Replacements in a nanobody against a Paenibacillus carbohydrate-binding protein

A glutamate, flanked on its strand by an isoleucine and a tryptophan, puts a negative charge among the greasy and aromatic side chains of this site. The target is a carbohydrate-binding protein from Paenibacillus, possibly one domain of it, and the binder is a 122-residue nanobody. All structures and binding effects here are computed, not measured.

Target sequence: MTLSGTYAGKITSPFNGVALYANNDAASFNQYYAFGTHNFSVRGASNNSSTARVDLLIGGVNAGSFYFTGTTPTVQTLTNVAHATGNQEVKLVVTTDNGSWDAYVDYIEWSQ

Starting nanobody: QVQLQESGGGLVQAGGSLRLSCAASGNIYRLFTAGWYRQAPGKERELVAGISSLGSANYADSVKGRFTISRDNAKNTVYLQMNSLKPEDTAVYYCAVTVSEDSGFLFGREYWGQGTQVTVSS

Numbering runs sequentially along each chain, with no antibody scheme. The glutamate is target Glu109, and at the start it hydrogen-bonds with binder Thr33 in CDR1 and Ser53 in CDR2. Binder Arg30 forms a salt bridge with target Asp106, while CDR3 lies across target Met1, Asn16, Gly17 and Val18 and pairs its backbone with target Ile108. Every replacement is in the binder, and each mutant is built on and compared with the incumbent, the best design so far.

The first mutant combines p.Phe32Trp in CDR1 with p.Ser103Arg and p.Leu106Met in CDR3, and is predicted to weaken binding greatly. In the incumbent, Phe32 rests on target Tyr107 and Glu109, Ser103 touches target Asn16, and Leu106 supplies the backbone pairing. The mutant cannot be placed reliably, so its contacts are unknown and no single replacement can be blamed.

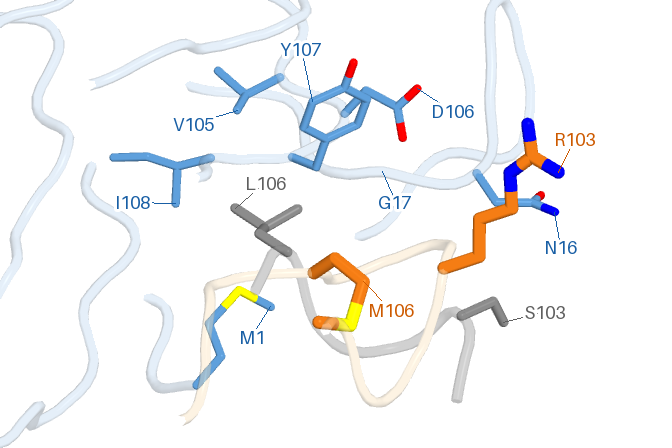
Binder p.Leu106Met and p.Ser103Arg near target Met1, Asn16 and Ile108, with old side chains gray, new ones orange and target residues blue. These views use one predicted model apiece and draw its polar contacts as dashes; only those that persist from model to model count as bonds in the text.

On its own, p.Thr33Ser is predicted to weaken binding. Serine keeps the hydrogen bond to the target Trp110 backbone and touches target Ser111, but gives up threonine's bonds to target Glu109. Binder Tyr29 also loses its bond to target Asn16. Threonine's methyl group may help orient the residue in this setting.

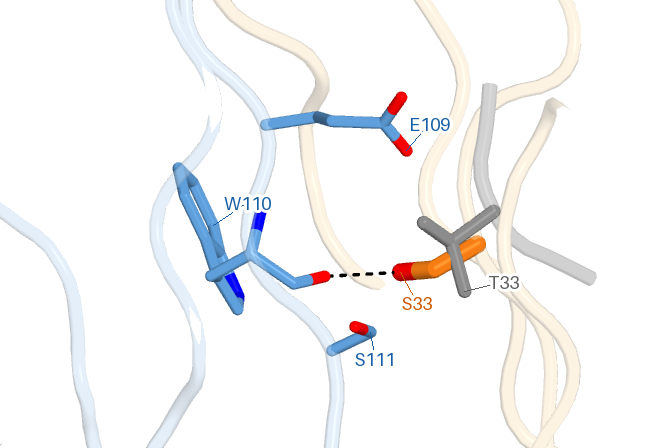
Binder p.Thr33Ser beside target Glu109, Trp110 and Ser111.

With p.Leu106Ile in CDR3, the prediction is stronger binding. Isoleucine retains the backbone pairing and the packing on target Gly17, Val18 and Val105, and trades target Met1 for Asp106 and Tyr107. Beta-branched side chains favor an extended backbone, which may suit a segment lying along a strand. This mutant becomes the incumbent.

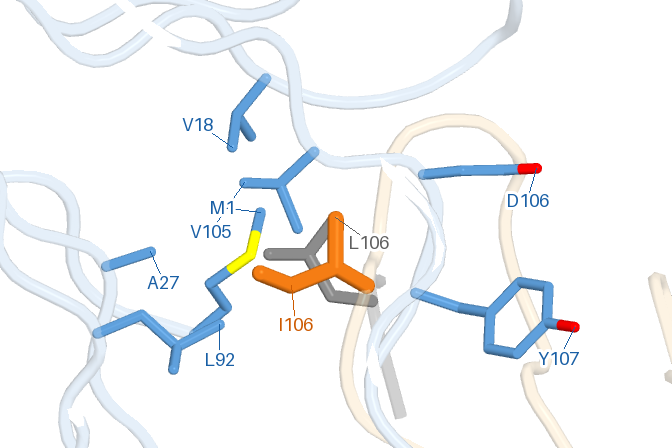
Binder p.Leu106Ile among target Val18, Val105, Asp106 and Tyr107.

Together, p.Phe32Asn, p.Asp102Glu and p.Phe107Leu are predicted to strengthen binding. Asn32 stays on target Tyr107, as phenylalanine did, while adding contact with target Glu109 and a hydrogen bond to the target Ile108 backbone. Position 102 has no lasting contact before or after. Phe107 lay toward target Ala27, Phe29 and Val90; Leu107 instead packs on target Met1, Val18, Val105 and Tyr107 and pairs with Ile108. That is much the role position 106 held, suggesting that the loop slips by a residue. The credit cannot be divided, and all three pass into the new incumbent.

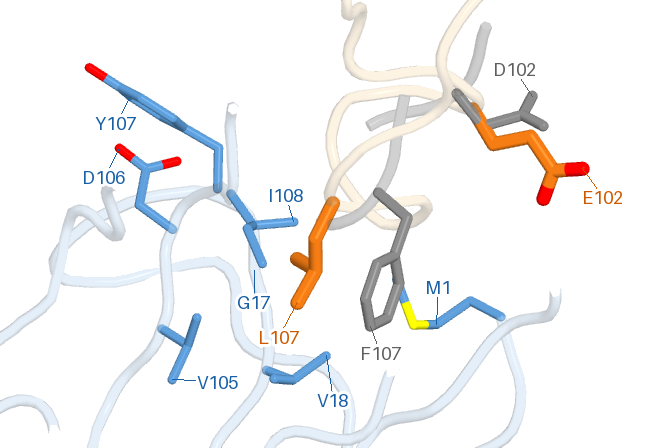
Binder p.Phe107Leu and p.Asp102Glu, with target Met1, Val18, Val105 and Ile108.

Tried alone, p.Ser103Arg is predicted to weaken binding sharply. Ser103 hydrogen-bonds through its backbone to target Asn16, and with arginine no dependable complex emerges. The contacts do not explain this, since arginine could in principle make the same bond.

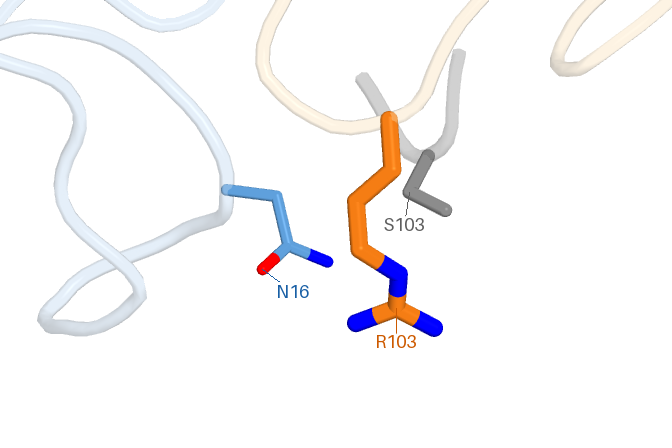
Binder p.Ser103Arg next to target Asn16.

Weaker binding is predicted for p.Leu107Met. Of leucine's partners, methionine keeps only target Met1. The pairing with target Ile108 disappears, as does binder Asn32's bond to that residue. A flexible, unbranched chain seems to seat the loop less well than leucine, despite being similarly hydrophobic.

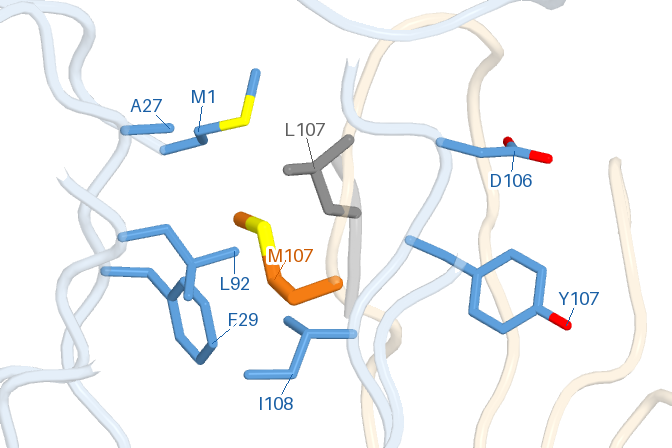
Binder p.Leu107Met near target Met1, Phe29, Tyr107 and Ile108.

A mutant carrying p.Tyr29Ile, p.Thr98Tyr and p.Gly108Asn is predicted to weaken binding by a wide margin. Ile29 in CDR1 loses tyrosine's faint touch on target Asn16. In CDR3, Tyr98 keeps target Trp110 but not Glu109, and Asn108 leans on that glutamate, whereas glycine grazed target Met1, Phe29, Ile108 and Trp110. The binder shifts, and its Asn32 lets go of target Tyr107 and Ile108. Added bulk in CDR3 may be responsible.

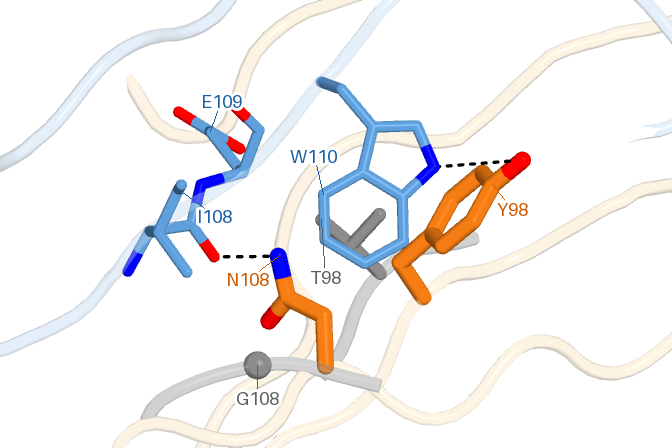
Binder p.Gly108Asn and p.Thr98Tyr beside target Ile108, Glu109 and Trp110.

The combination of p.Thr33Trp, p.Ser53Tyr and p.Gly108Met is predicted to weaken binding severely. The incumbent's Thr33 and Ser53 both hydrogen-bond to target Glu109, and Gly108 sits close to the target surface. No trustworthy arrangement is found for the mutant. Large rings could crowd the glutamate, though methionine at 108 is also a suspect.

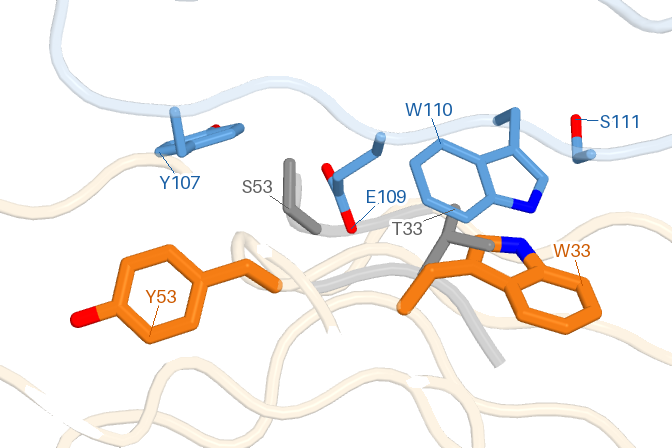
Binder p.Thr33Trp and p.Ser53Tyr around target Tyr107, Glu109 and Trp110.

For p.Phe105Thr in CDR3, the model predicts much weaker binding. Phenylalanine covers target Lys10, Asn16 and Gly17, and with threonine the binder's position becomes uncertain. A flat ring can lie on a glycine and along a lysine's hydrocarbon stem, an area threonine is probably too small to span.

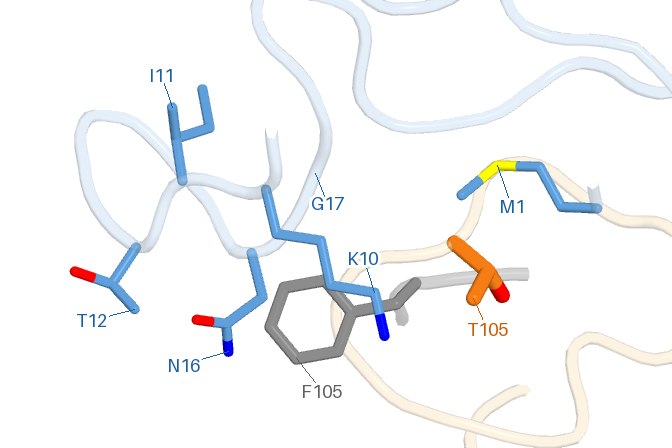
Binder p.Phe105Thr by target Lys10, Asn16 and Gly17.

Introducing p.Tyr29Leu, p.Arg30Glu and p.Gly108Ile is predicted to weaken binding greatly. Tyr29 and Gly108 make only light contact in the incumbent, but Arg30 bridges to target Asp106 and packs on target Tyr107. The mutant yields no credible complex. Glutamate facing aspartate should repel, and isoleucine may not fit in glycine's place; neither effect is isolated.

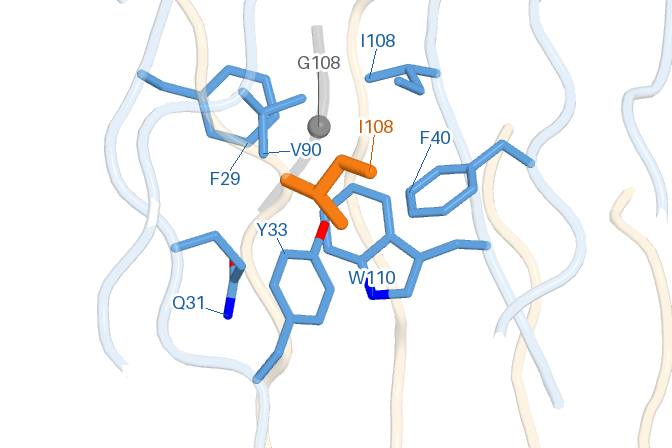
Binder p.Gly108Ile, laid onto the earlier design's pose, among target Phe29, Ile108 and Trp110.

Next, p.Asn32Phe, p.Thr33Ser, p.Leu107Phe and p.Arg109Lys are jointly predicted to weaken binding. Phe32 keeps only target Tyr107, while Ser33 holds target Glu109 through its backbone and bonds to the target Trp110 backbone. Phe107 returns toward target Ala27 and Phe29 without leucine's strand pairing, and Lys109 loses arginine's slight contact with target Gln31 and Trp110. The binder moves, and the loss of its backbone bonds with target Ile108 may contribute.

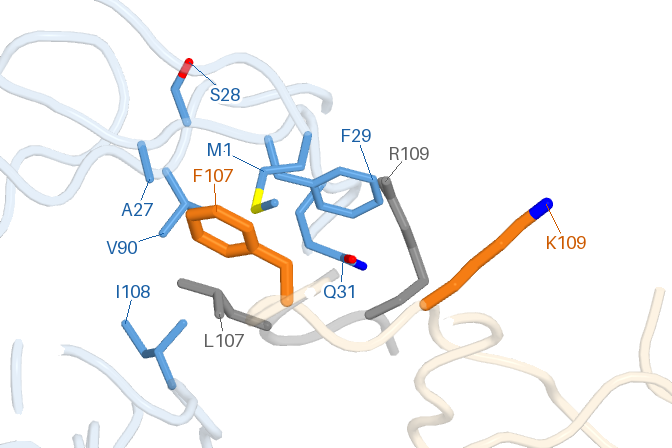
Binder p.Leu107Phe and p.Arg109Lys near target Ala27, Phe29 and Gln31.

A large drop in binding is predicted with p.Asn32Tyr, p.Thr98Ile and p.Leu107Ile. Tyr32 retains target Tyr107 but not asparagine's bond to target Ile108. Ile98 merely brushes target Trp110, where threonine packed on both it and Glu109. Ile107 reaches only target Phe29, and the binder sits differently. Isoleucine, helpful at 106, does not reproduce leucine's contacts at 107 in this mutant.

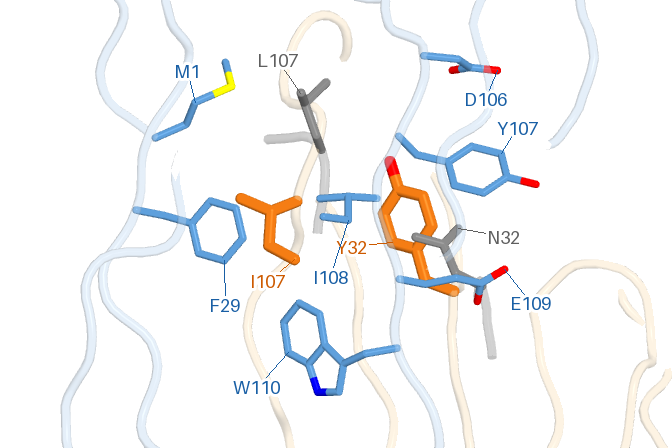
Binder p.Leu107Ile and p.Asn32Tyr, with target Phe29, Tyr107 and Ile108.

The set p.Asn32Val, p.Thr98Pro, p.Ser103Asn and p.Phe105Trp is predicted to weaken binding drastically, leaving no reliable placement to inspect. The original residues reach target Ile108, Trp110, Asn16 and Lys10, respectively. Valine lacks asparagine's amide and proline constrains the backbone, but the cause remains unresolved.

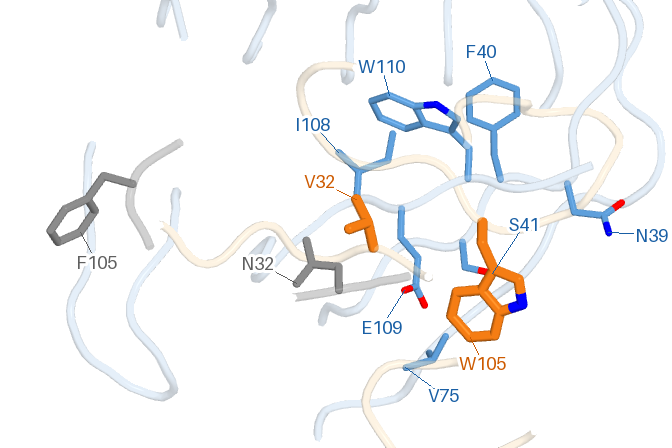
Binder p.Phe105Trp and p.Asn32Val, laid onto the earlier design's pose, with target Val75, Ile108, Glu109 and Trp110.

With p.Ser103Arg, p.Leu107Phe and p.Glu110Asp, all in CDR3, binding is predicted to stay about the same. Arg103 packs on target Asn16 in place of serine's backbone bond, and Phe107 again trades the strand pairing for the patch around target Phe29. The shorter Asp110 bonds to target Gln31 but loses glutamate's hold on target Trp110. As the binder shifts, new hydrogen bonds from its Tyr29, Thr33 and Tyr37 may offset the losses. The incumbent stays.

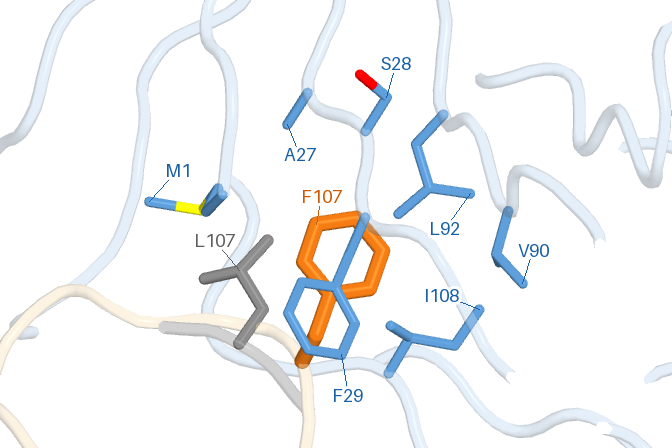
Binder p.Leu107Phe among target Met1, Ala27, Phe29 and Val90.

Pairing p.Ser52Phe and p.Leu54Trp in CDR2 with p.Arg109Ile is predicted to weaken binding. Where serine grazed target Glu109, Phe52 spreads over target Asn39, Ser41 and Glu109 through Ser111. Trp54 stays on target Val75, and Ile109 loses arginine's light contacts. The binder is displaced, and its Asn32 leaves target Tyr107 and Ile108, so the extra packing apparently fails to repay the disruption.

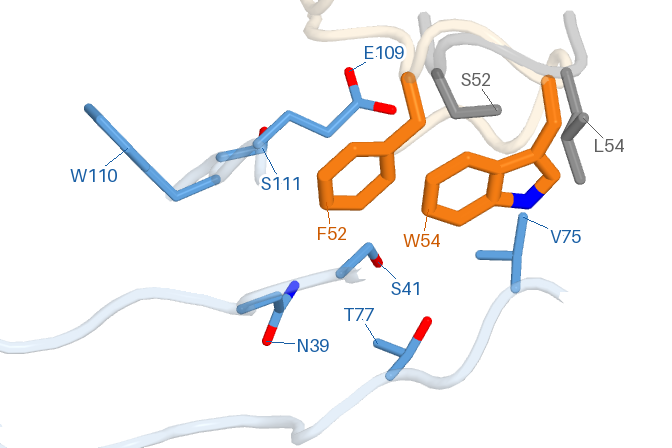
Binder p.Ser52Phe and p.Leu54Trp near target Asn39, Ser41, Val75 and Glu109.

Combined, p.Thr33Ser, p.Leu54Gln, p.Ala57Thr and p.Ser103Arg are predicted to strengthen binding. Gln54 keeps leucine's packing on target Val75 and adds a hydrogen bond to target Tyr107. Ser33 drops threonine's side-chain bond to target Glu109 but keeps the backbone one and gains the target Trp110 backbone. Arg103 preserves the bond to target Asn16, and position 57 in CDR2 stays out of steady contact. Binder Tyr29 regains its bond to Asn16, while Asn32 loses its bond to target Ile108. Glutamine is a plausible contributor, though not isolated, and all four enter the new incumbent. Ser33 and Arg103 each hurt alone in earlier designs, so their effects appear to depend on context.

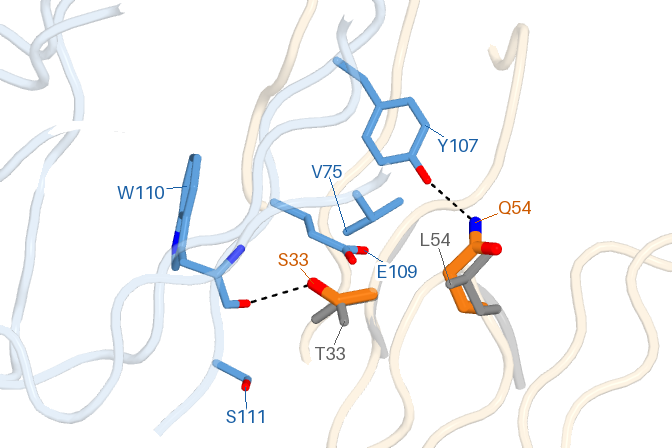
Binder p.Thr33Ser and p.Leu54Gln with target Val75, Tyr107, Glu109 and Trp110.

The single replacement p.Gly104Arg in CDR3 is predicted to weaken binding greatly. Glycine skims target Asn16, Gly17 and Asp106, and with arginine the binder finds no convincing position. The loop may need glycine's small size or backbone freedom here.

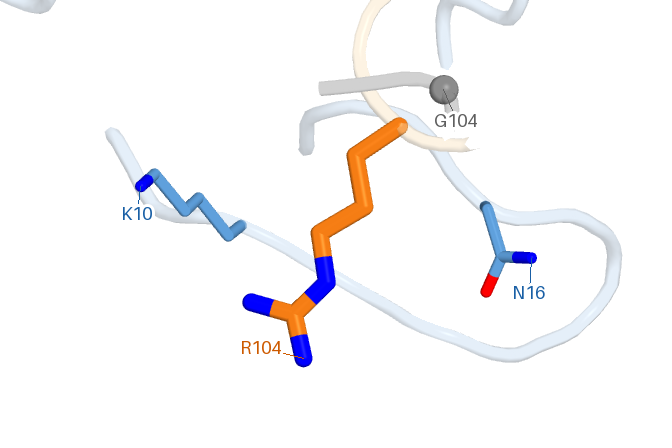
Binder p.Gly104Arg near target Lys10 and Asn16.

Much weaker binding is predicted for p.Phe105Asp. The ring's packing on target Lys10 and Gly17 gives way to a glancing touch on target Met1, and aspartate forms no salt bridge with the lysine. Binder Asn32 and Ser53 also lose interactions with target Tyr107. As with threonine, a small polar group seems a poor substitute for the ring.

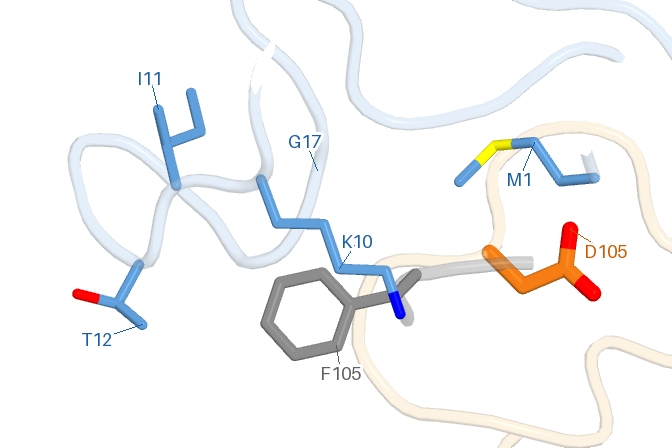
Binder p.Phe105Asp by target Met1, Lys10 and Gly17.

The best design overall carries p.Phe32Asn, p.Thr33Ser, p.Leu54Gln, p.Ala57Thr, p.Asp102Glu, p.Ser103Arg, p.Leu106Ile and p.Phe107Leu. It is predicted to bind far more strongly than the starting nanobody, with a confidently modelled interface.

Final nanobody: QVQLQESGGGLVQAGGSLRLSCAASGNIYRLNSAGWYRQAPGKERELVAGISSQGSTNYADSVKGRFTISRDNAKNTVYLQMNSLKPEDTAVYYCAVTVSEERGFILGREYWGQGTQVTVSS

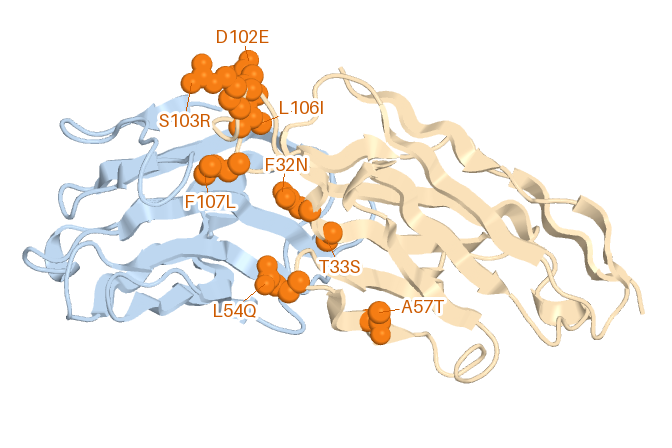
The whole final complex, target pale blue and binder pale orange, with side chains that differ from the start as orange spheres.

For this target, the predictions favor a binder that engages the strand from Asp106 to Trp110 with both side chains and backbone. Small hydroxyl residues at binder 33 and 53 surround target Glu109, Arg30 meets target Asp106, and Asn32 and Gln54 contact target Tyr107. In CDR3, the favored residues are leucine at 107, packed on target Met1, Val18 and Val105 and paired with Ile108, phenylalanine at 105 over target Lys10 and Gly17, and glycine at 104. Binder Thr98 and Glu110 hold target Trp110, while framework Tyr37, Arg45 and Trp112 gather on target Phe35.

The clearest things to avoid, each predicted from a single replacement, are small polar residues at binder 105, arginine at 104 and methionine at 107. Larger residues at 108, rings at 33, 52 or 53, and a reversed charge at 30 also accompany weaker predicted binding, though only in combinations. Serine at 33 and arginine at 103 are favored only alongside the replacements that came with them.